Antibody Fv mutations against a plant protein kinase domain

The starting design is an antibody Fv whose loops sit on a largely helical surface of its target, a protein kinase domain-containing protein from Poales.

Target sequence: MSILSQARSSKGTVYWMAPEVAKAKPHGPPADIWSLGCTVLEMLTGRVPYPDMEWTYALLKIGRGIPPEIPNTLSEDARDFIMRCVQKNPDDRPSAAQLLEHPFVQRPLQH

Starting design: VH: QVQLVETGGGLVQPGGSLRLSCEASEIKIRRQFLTWVRQAPGKGLEWVSLILPLGISELSDSLKGRFTVSRDNSKNTMNLEMNSLRAGDTAVYYCARLDLMTELDDQVWGQGTTVTVSS VL: AIQLTQSPSSLSASVGDRVTITCQATHDVEDFLNWYQQKPGKAPKLLIYDAKNLATGVPSRFSGSGFGTTFTFTISSLQPEDIATYFCHQPFLKPNIFGPGTKVEIK

Co-folded model of the target and the binder:
Amino acid sequence: MSILSQARSSKGTVYWMAPEVAKAKPHGPPADIWSLGCTVLEMLTGRVPYPDMEWTYALLKIGRGIPPEIPNTLSEDARDFIMRCVQKNPDDRPSAAQLLEHPFVQRPLQH
Amino acid sequence: QVQLVETGGGLVQPGGSLRLSCEASEIKIRRQFLTWVRQAPGKGLEWVSLILPLGISELSDSLKGRFTVSRDNSKNTMNLEMNSLRAGDTAVYYCARLDLMTELDDQVWGQGTTVTVSS
Amino acid sequence: AIQLTQSPSSLSASVGDRVTITCQATHDVEDFLNWYQQKPGKAPKLLIYDAKNLATGVPSRFSGSGFGTTFTFTISSLQPEDIATYFCHQPFLKPNIFGPGTKVEIK
């Protein structure tokens, strides 16, 4: 049983939602790119996005397009990867193909 | 233009039940941030419940166990089931579309429906 | 849980007066604080959102300011049609809280 299973109640899944999804707007593949960035952030920090934040407050921030905090302790490649994924405007987020070319993906996994 | 109309208010004895409905026009209710807000006579506004487009619903902690909020997409209504009613539940009940997650001021309020709980 | 207070609870002022209402939150809400006007027998109407932004169609005599826990709502020149109760509101989805209100009357 992982720590993540306790955060995966229906309300616990909001932390990974893209702004447009949280606002019930039309959405497509860029919403998954936001969620991918949040998942990578969680994997590298060991904490859910918007840590120590009640789910309704996190949902409010997501709806306003406010991205989760990305710690300066992460590598520059990791921070850049995540920052590109969690852009407010879906059109500014890279495609999956573009992300496969990112230095973070092309190098061995390390912090 | 978007309108919300509340129905189902009335006089009820303590311990009784009522069902309020909020009927929407010009919008599909399943995609809306919808809320119930009540106001006792001469008192302030009190949040009762909300439903999010993602199927999440929430009730004020003091009303859990007695009230239930739901959405009926086929009738394009949000419903408030009120049970075990008390004198303190006497109020005007407003239905509103409030997008509280955005900077936008695109709100719609109904005119309210009155619930009176008395012997 | 977050609580909101307002001061004063009521006031009387003359047409043309500057009116100021304060809202206090028990916890930091950043700029996520709204102001509503409610006239007797009517539903509430949004005036100010996110502490300082004027809602569409709202006269410029209304303004708001503040950040964190202390917020101010101002009517620069009170008009007869401004007789109403004014509420602050924090929009966290749970708890979604309205302040107790400030009744504004004309002398």

All structures and binding outcomes here come from computation, not measurement. Numbering is sequential along each chain rather than following an antibody scheme. Binder residues are marked heavy or light; the others belong to the target.

Heavy CDR-H2 covers the target's Lys11, Met17, Ala24 and Trp55, while CDR-H3 reaches Ala22, Leu59, Gly63 and Arg64. The light chain lies against Thr56, Tyr57 and Leu60. Salt bridges join heavy Glu58 to Lys11, heavy Glu103 to Lys88, light Glu30 to Lys61 and light Asp50 to Arg64. Each mutant is made from, and compared with, the best design so far, called the template.

1. Problem: What does heavy Phe33→Trp + heavy Ile56→Gln + light Lys94→Ser do? Solution: Computed binding stays about level. In CDR-H1, heavy Trp33 leaves Lys23, rests against Ala22 and Leu59, and hydrogen-bonds to the Ala22 backbone. Heavy Gln56 trades nonpolar contact with Lys11 and Trp55 for a hydrogen bond to Thr13, while light Ser94 loses a backbone hydrogen bond to Thr56. Gains and losses may cancel, and the template stays.

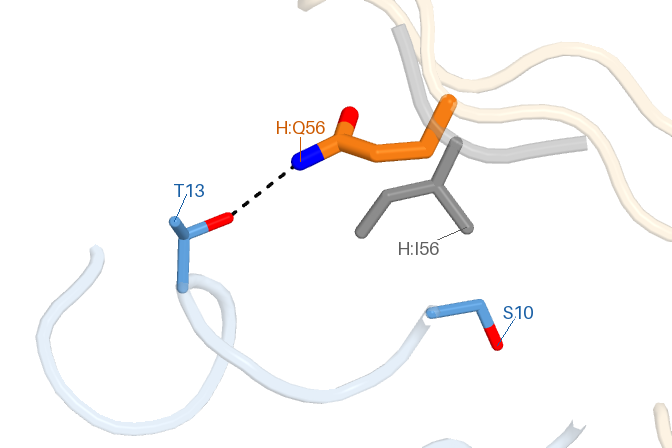
Heavy Ile56→Gln near Ser10 and Thr13, with the old binder overlaid on the new pose; close-ups show old side chains in gray, new ones in orange and target residues in blue. Dashes in these pictures mark polar contacts in a single prediction; the discussion ignores those that don't recur across predictions.

2. Problem: How does light Glu30→Tyr fare in CDR-L1? Solution: It is expected to reduce affinity and is dropped. The glutamate hydrogen-bonds to Tyr57 and forms a salt bridge with Lys61. The tyrosine's placement is uncertain, but a neutral ring cannot supply that charge pairing, which may explain the decline.

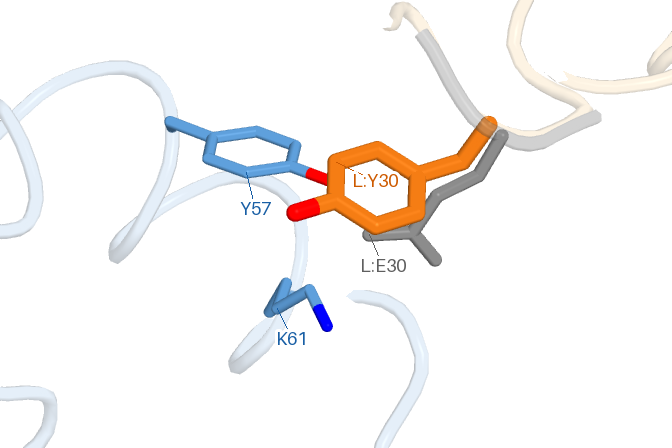
Light Glu30→Tyr beside Tyr57 and Lys61, with the mutant overlaid on the earlier pose.

3. Problem: What follows from light Leu93→Met in CDR-L3? Solution: Predicted affinity hardly moves. Leucine touches Thr56 and Leu59; methionine keeps only Thr56, adding a backbone hydrogen bond to it. Either hydrophobic side chain seems to serve, and the template is unchanged.

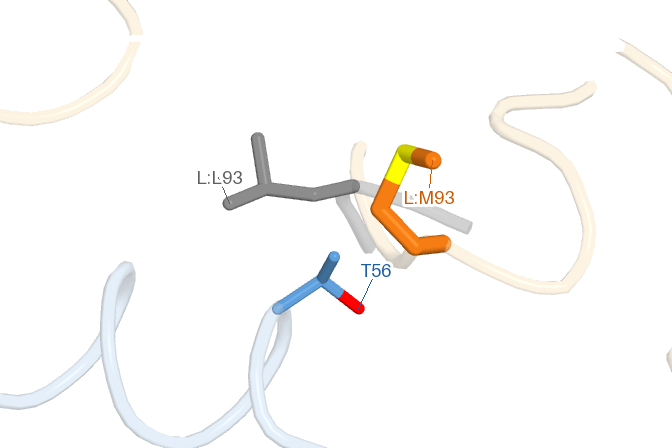
Light Leu93→Met next to Thr56, with the old binder overlaid on the new pose.

4. Problem: What is the effect of heavy Leu52→Thr in CDR-H2? Solution: Computed binding goes up, and this mutant becomes the template. Leucine contacts Trp55, whereas the shorter, beta-branched threonine meets both Trp55 and Leu59. Heavy Arg31 and heavy Leu54 also reach Ala24, and heavy Leu104 reaches Arg64, suggesting that a compact, uncharged residue lets the loops settle more closely.

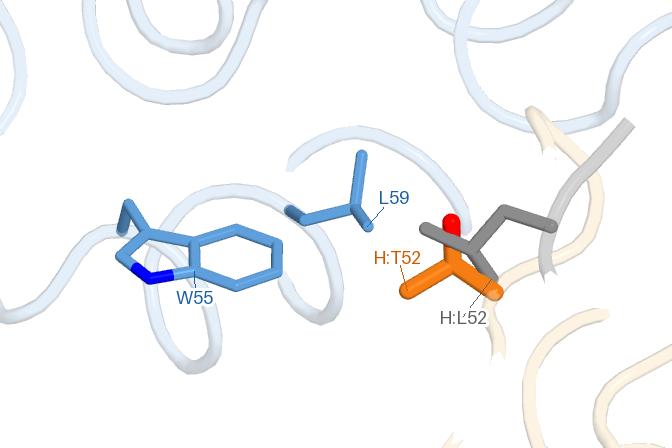
Heavy Leu52→Thr with Trp55 and Leu59.

5. Problem: How does heavy Met101→Asn compare in CDR-H3? Solution: It scores below the template in predicted binding and is set aside. Methionine spans Lys23, Leu59 and Gly63, but asparagine retains only Lys23, and heavy Leu100 loses its backbone hydrogen bond to Arg64. A short, polar amide probably covers this greasy stretch of helix poorly.

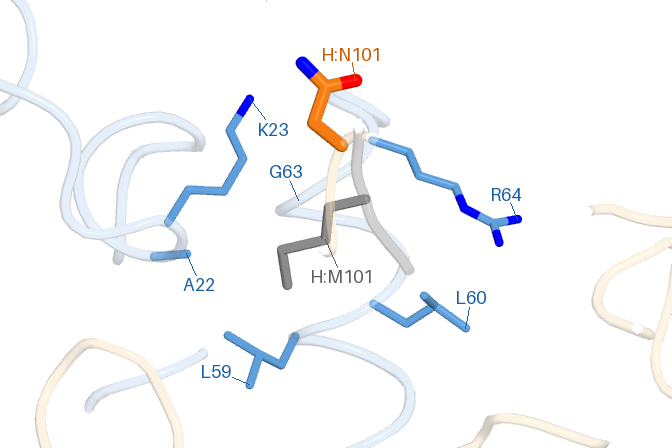
Heavy Met101→Asn among Ala22, Lys23, Leu59, Leu60, Gly63 and Arg64.

6. Problem: What happens with heavy Thr52→Asp + heavy Leu104→Lys? Solution: Computed binding falls sharply, so neither mutation is kept. Heavy Asp52 holds Leu59 but loses Trp55, and heavy Lys104 gives up the leucine's contact with Arg64. Burying a carboxylate against nonpolar residues is costly, and lysine could be repelled by arginine; either or both may be responsible.

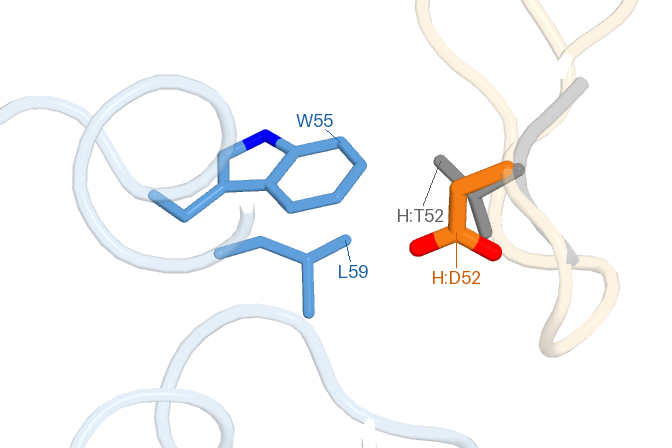
Heavy Thr52→Asp with Trp55 and Leu59.

7. Problem: Where does heavy Ser57→Lys + heavy Met101→Phe + light Phe92→Gln land? Solution: It scores roughly even with the template in modelled binding and does not replace it. Heavy position 57 only grazes Lys11 and Trp55 either way. Heavy Phe101 contacts Leu60 in place of Lys23, Leu59 and Gly63. Light Gln92 releases Leu60 but gains hydrogen bonds with Tyr57, so polar contacts may offset lost packing.

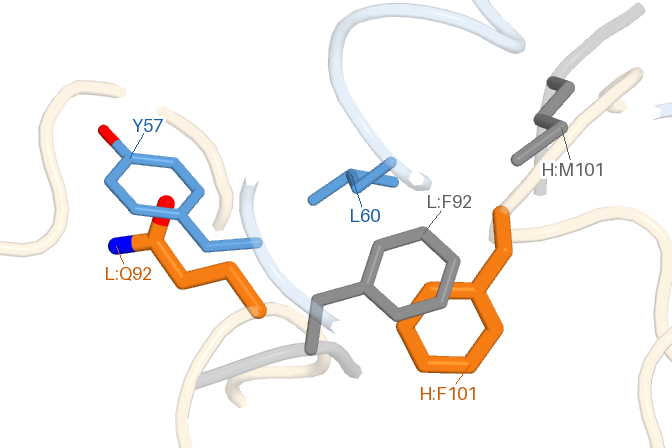
Heavy Met101→Phe + light Phe92→Gln near Tyr57 and Leu60, with the old binder overlaid on the new pose.

8. Problem: What comes of heavy Leu54→Glu + light Phe92→Val + light Leu93→Gly? Solution: Expected affinity is essentially unchanged, as is the template. Heavy Glu54 moves from Met17 and Ala24 to Val21, light Val92 keeps only Tyr57, and light Gly93 loses Tyr57. New hydrogen bonds, from heavy Glu58 to Trp55 and between the heavy Met101 and Arg64 backbones, may compensate, although heavy Lys64 comes near the like-charged Lys11.

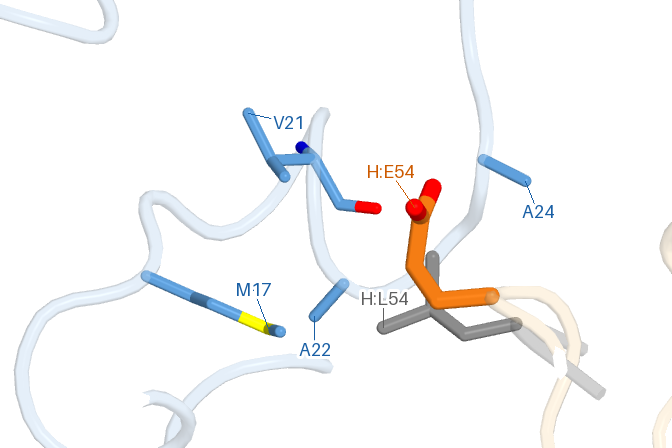
Heavy Leu54→Glu with Met17, Val21, Ala22 and Ala24.

9. Problem: What does light Phe92→Tyr do by itself? Solution: Computed binding holds steady, and the mutation is not adopted. Both rings lie against Tyr57 and Leu60 while the backbone hydrogen-bonds to Thr56. Tyrosine adds some packing with Thr56, but its hydroxyl finds no evident partner.

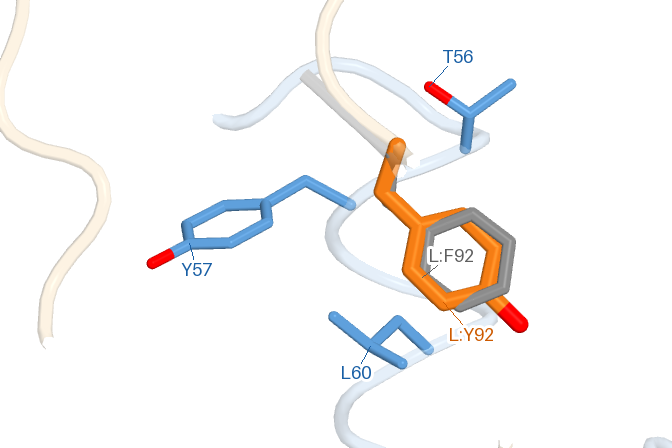
Light Phe92→Tyr with Thr56, Tyr57 and Leu60.

10. Problem: How does heavy Glu58→Arg + light Val29→Ala + light Phe92→Tyr perform? Solution: It is expected to reduce affinity greatly and is discarded. Heavy Arg58 stays on Trp55 but forms its salt bridge with Glu54 instead of Lys11. The pose shifts, and light Tyr92 loses Tyr57. Since that tyrosine is tolerated alone, the charge reversal is a likely cause, though light position 29, which has no lasting target contact, could affect loop shape.

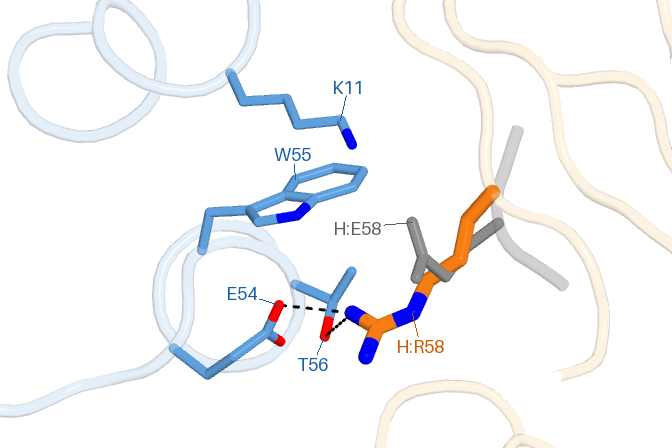
Heavy Glu58→Arg with Lys11, Glu54, Trp55 and Thr56.

11. Problem: What results from heavy Glu58→Ser + heavy Thr102→Ala? Solution: Computed binding goes down, and the template stands. Heavy Ser58 still touches Trp55 but cannot form the Lys11 salt bridge. Heavy position 102 only brushes the target before and after. This fits a preference for an acid at heavy position 58, although no mutant tests that alone.

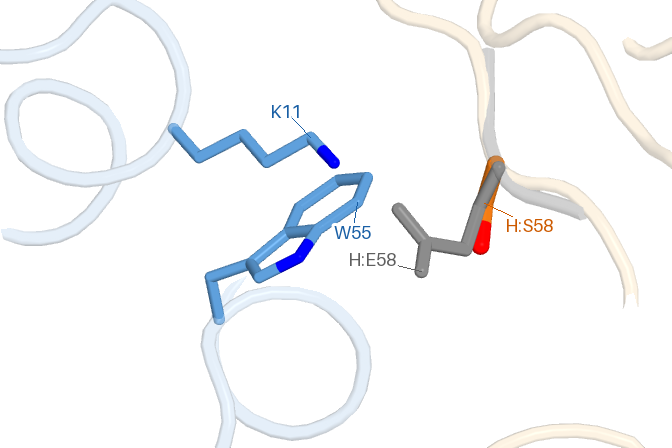
Heavy Glu58→Ser with Lys11 and Trp55.

12. Problem: What does heavy Leu54→Ile + light Phe92→Met bring? Solution: The pair is expected to enhance affinity and forms the new template. Heavy Ile54 keeps Met17 and exchanges Ala24 for Ala22 and Leu59. Light Met92 retains Tyr57 and Leu60 without the backbone hydrogen bond to Thr56, and heavy Phe33 gains Leu60. Reshaped hydrophobic side chains may fit better, but their separate contributions are unknown.

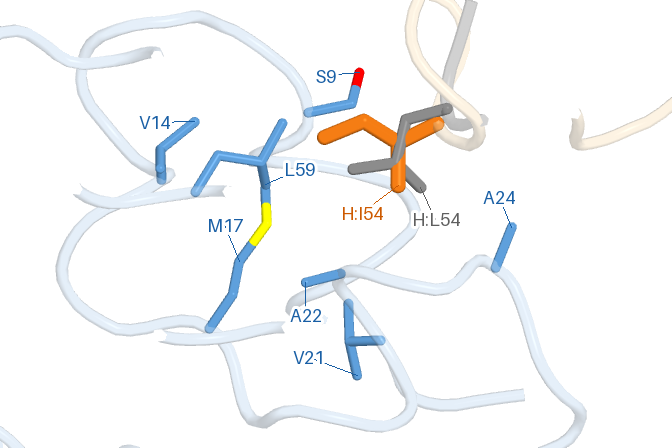
Heavy Leu54→Ile among Ser9, Val14, Met17, Val21, Ala22, Ala24 and Leu59.

13. Problem: What is the outcome of light Glu30→Trp + light Asp50→Gln + light Met92→Leu? Solution: This mutant scores far below the template in predicted binding and is not kept. Light Trp30 lies against Met53 and Tyr57 but forfeits the Tyr57 hydrogen bond and Lys61 salt bridge. In CDR-L2, light Gln50 touches Arg64 without pairing with its charge. Light Leu92 trades Tyr57 for Thr56. Removing both acids plausibly drives the loss, consistent with mutant 2.

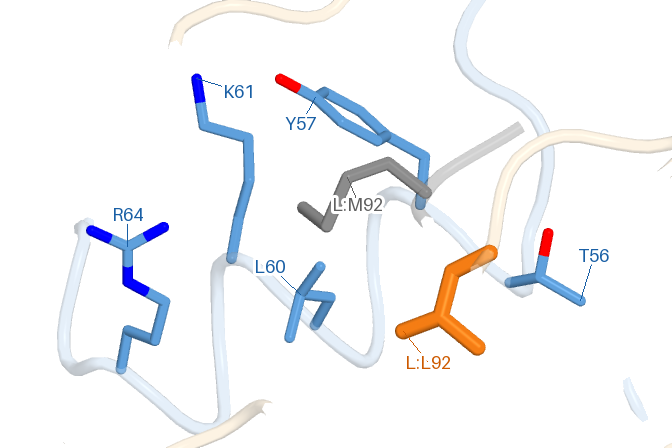
Light Met92→Leu with Thr56, Tyr57, Leu60, Lys61 and Arg64.

14. Problem: How does light Phe32→Tyr turn out in CDR-L1? Solution: Modelled affinity is about the same, so the template remains. The ring keeps Tyr57 and Arg64 and now also meets Lys61. An added hydroxyl seems tolerated among these polar neighbors, without evident benefit.

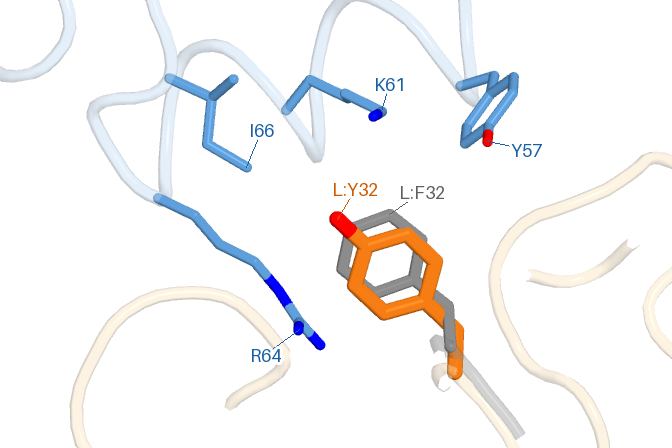
Light Phe32→Tyr with Tyr57, Lys61, Arg64 and Ile66.

15. Problem: What is the effect of heavy Met101→Phe + heavy Gln107→Glu + light Asn96→Met? Solution: Computed binding rises, and the mutations are carried forward. Heavy Phe101 covers Lys23, Leu59, Leu60 and Gly63 as methionine does, though not Ala22. Light Met96 reaches Thr56, where asparagine has no stable contact. Heavy position 107 stays clear of the target, while heavy Glu103 gains a salt bridge with Lys23. Extra packing and charge pairing may both help, but no single mutation can be credited, and heavy Phe101 also appears in the neutral mutant 7.

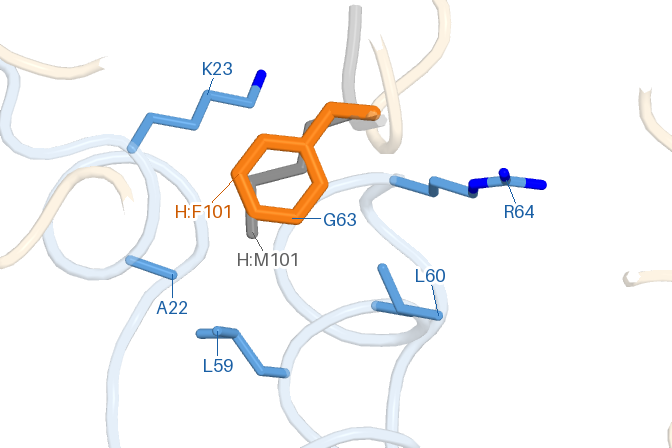
Heavy Met101→Phe among Ala22, Lys23, Leu59, Leu60, Gly63 and Arg64.

The best design overall is mutant 15, which carries heavy Leu52→Thr + heavy Leu54→Ile + heavy Met101→Phe + heavy Gln107→Glu + light Phe92→Met + light Asn96→Met. Its predicted binding is far above that of the start, and its interface is modelled with confidence.

Final design: VH: QVQLVETGGGLVQPGGSLRLSCEASEIKIRRQFLTWVRQAPGKGLEWVSLITPIGISELSDSLKGRFTVSRDNSKNTMNLEMNSLRAGDTAVYYCARLDLFTELDDEVWGQGTTVTVSS VL: AIQLTQSPSSLSASVGDRVTITCQATHDVEDFLNWYQQKPGKAPKLLIYDAKNLATGVPSRFSGSGFGTTFTFTISSLQPEDIATYFCHQPMLKPMIFGPGTKVEIK

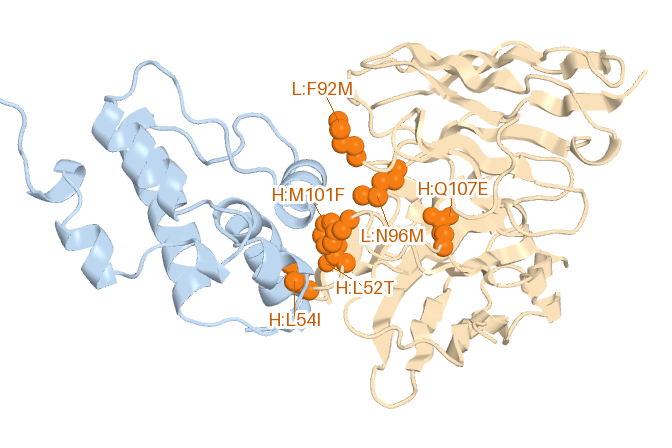
The final complex, with the target pale blue, the binder pale orange and side chains that differ from the start as orange spheres.

For this target, the predictions favor close nonpolar packing on Trp55, Tyr57, Leu59 and Leu60, bordered by acids that meet its basic residues. That means compact, uncharged threonine at heavy 52, a large hydrophobic side chain at heavy 101 and an aromatic ring at light 32. Isoleucine at heavy 54, against Met17 and Ala22, and methionines at light 92 and 96 are favored in combination, though light 92 and 93 accept several alternatives.

The favored charge pairs are light Glu30 with Lys61, heavy Glu58 with Lys11, light Asp50 with Arg64 and heavy Glu103 with Lys23. Only the first is tested by a lone mutation, and the last is never mutated. The predictions argue against replacing the tested acids with neutral or positive residues, against a short polar residue at heavy 101, and against combining an acid at heavy 52 with lysine at heavy 104.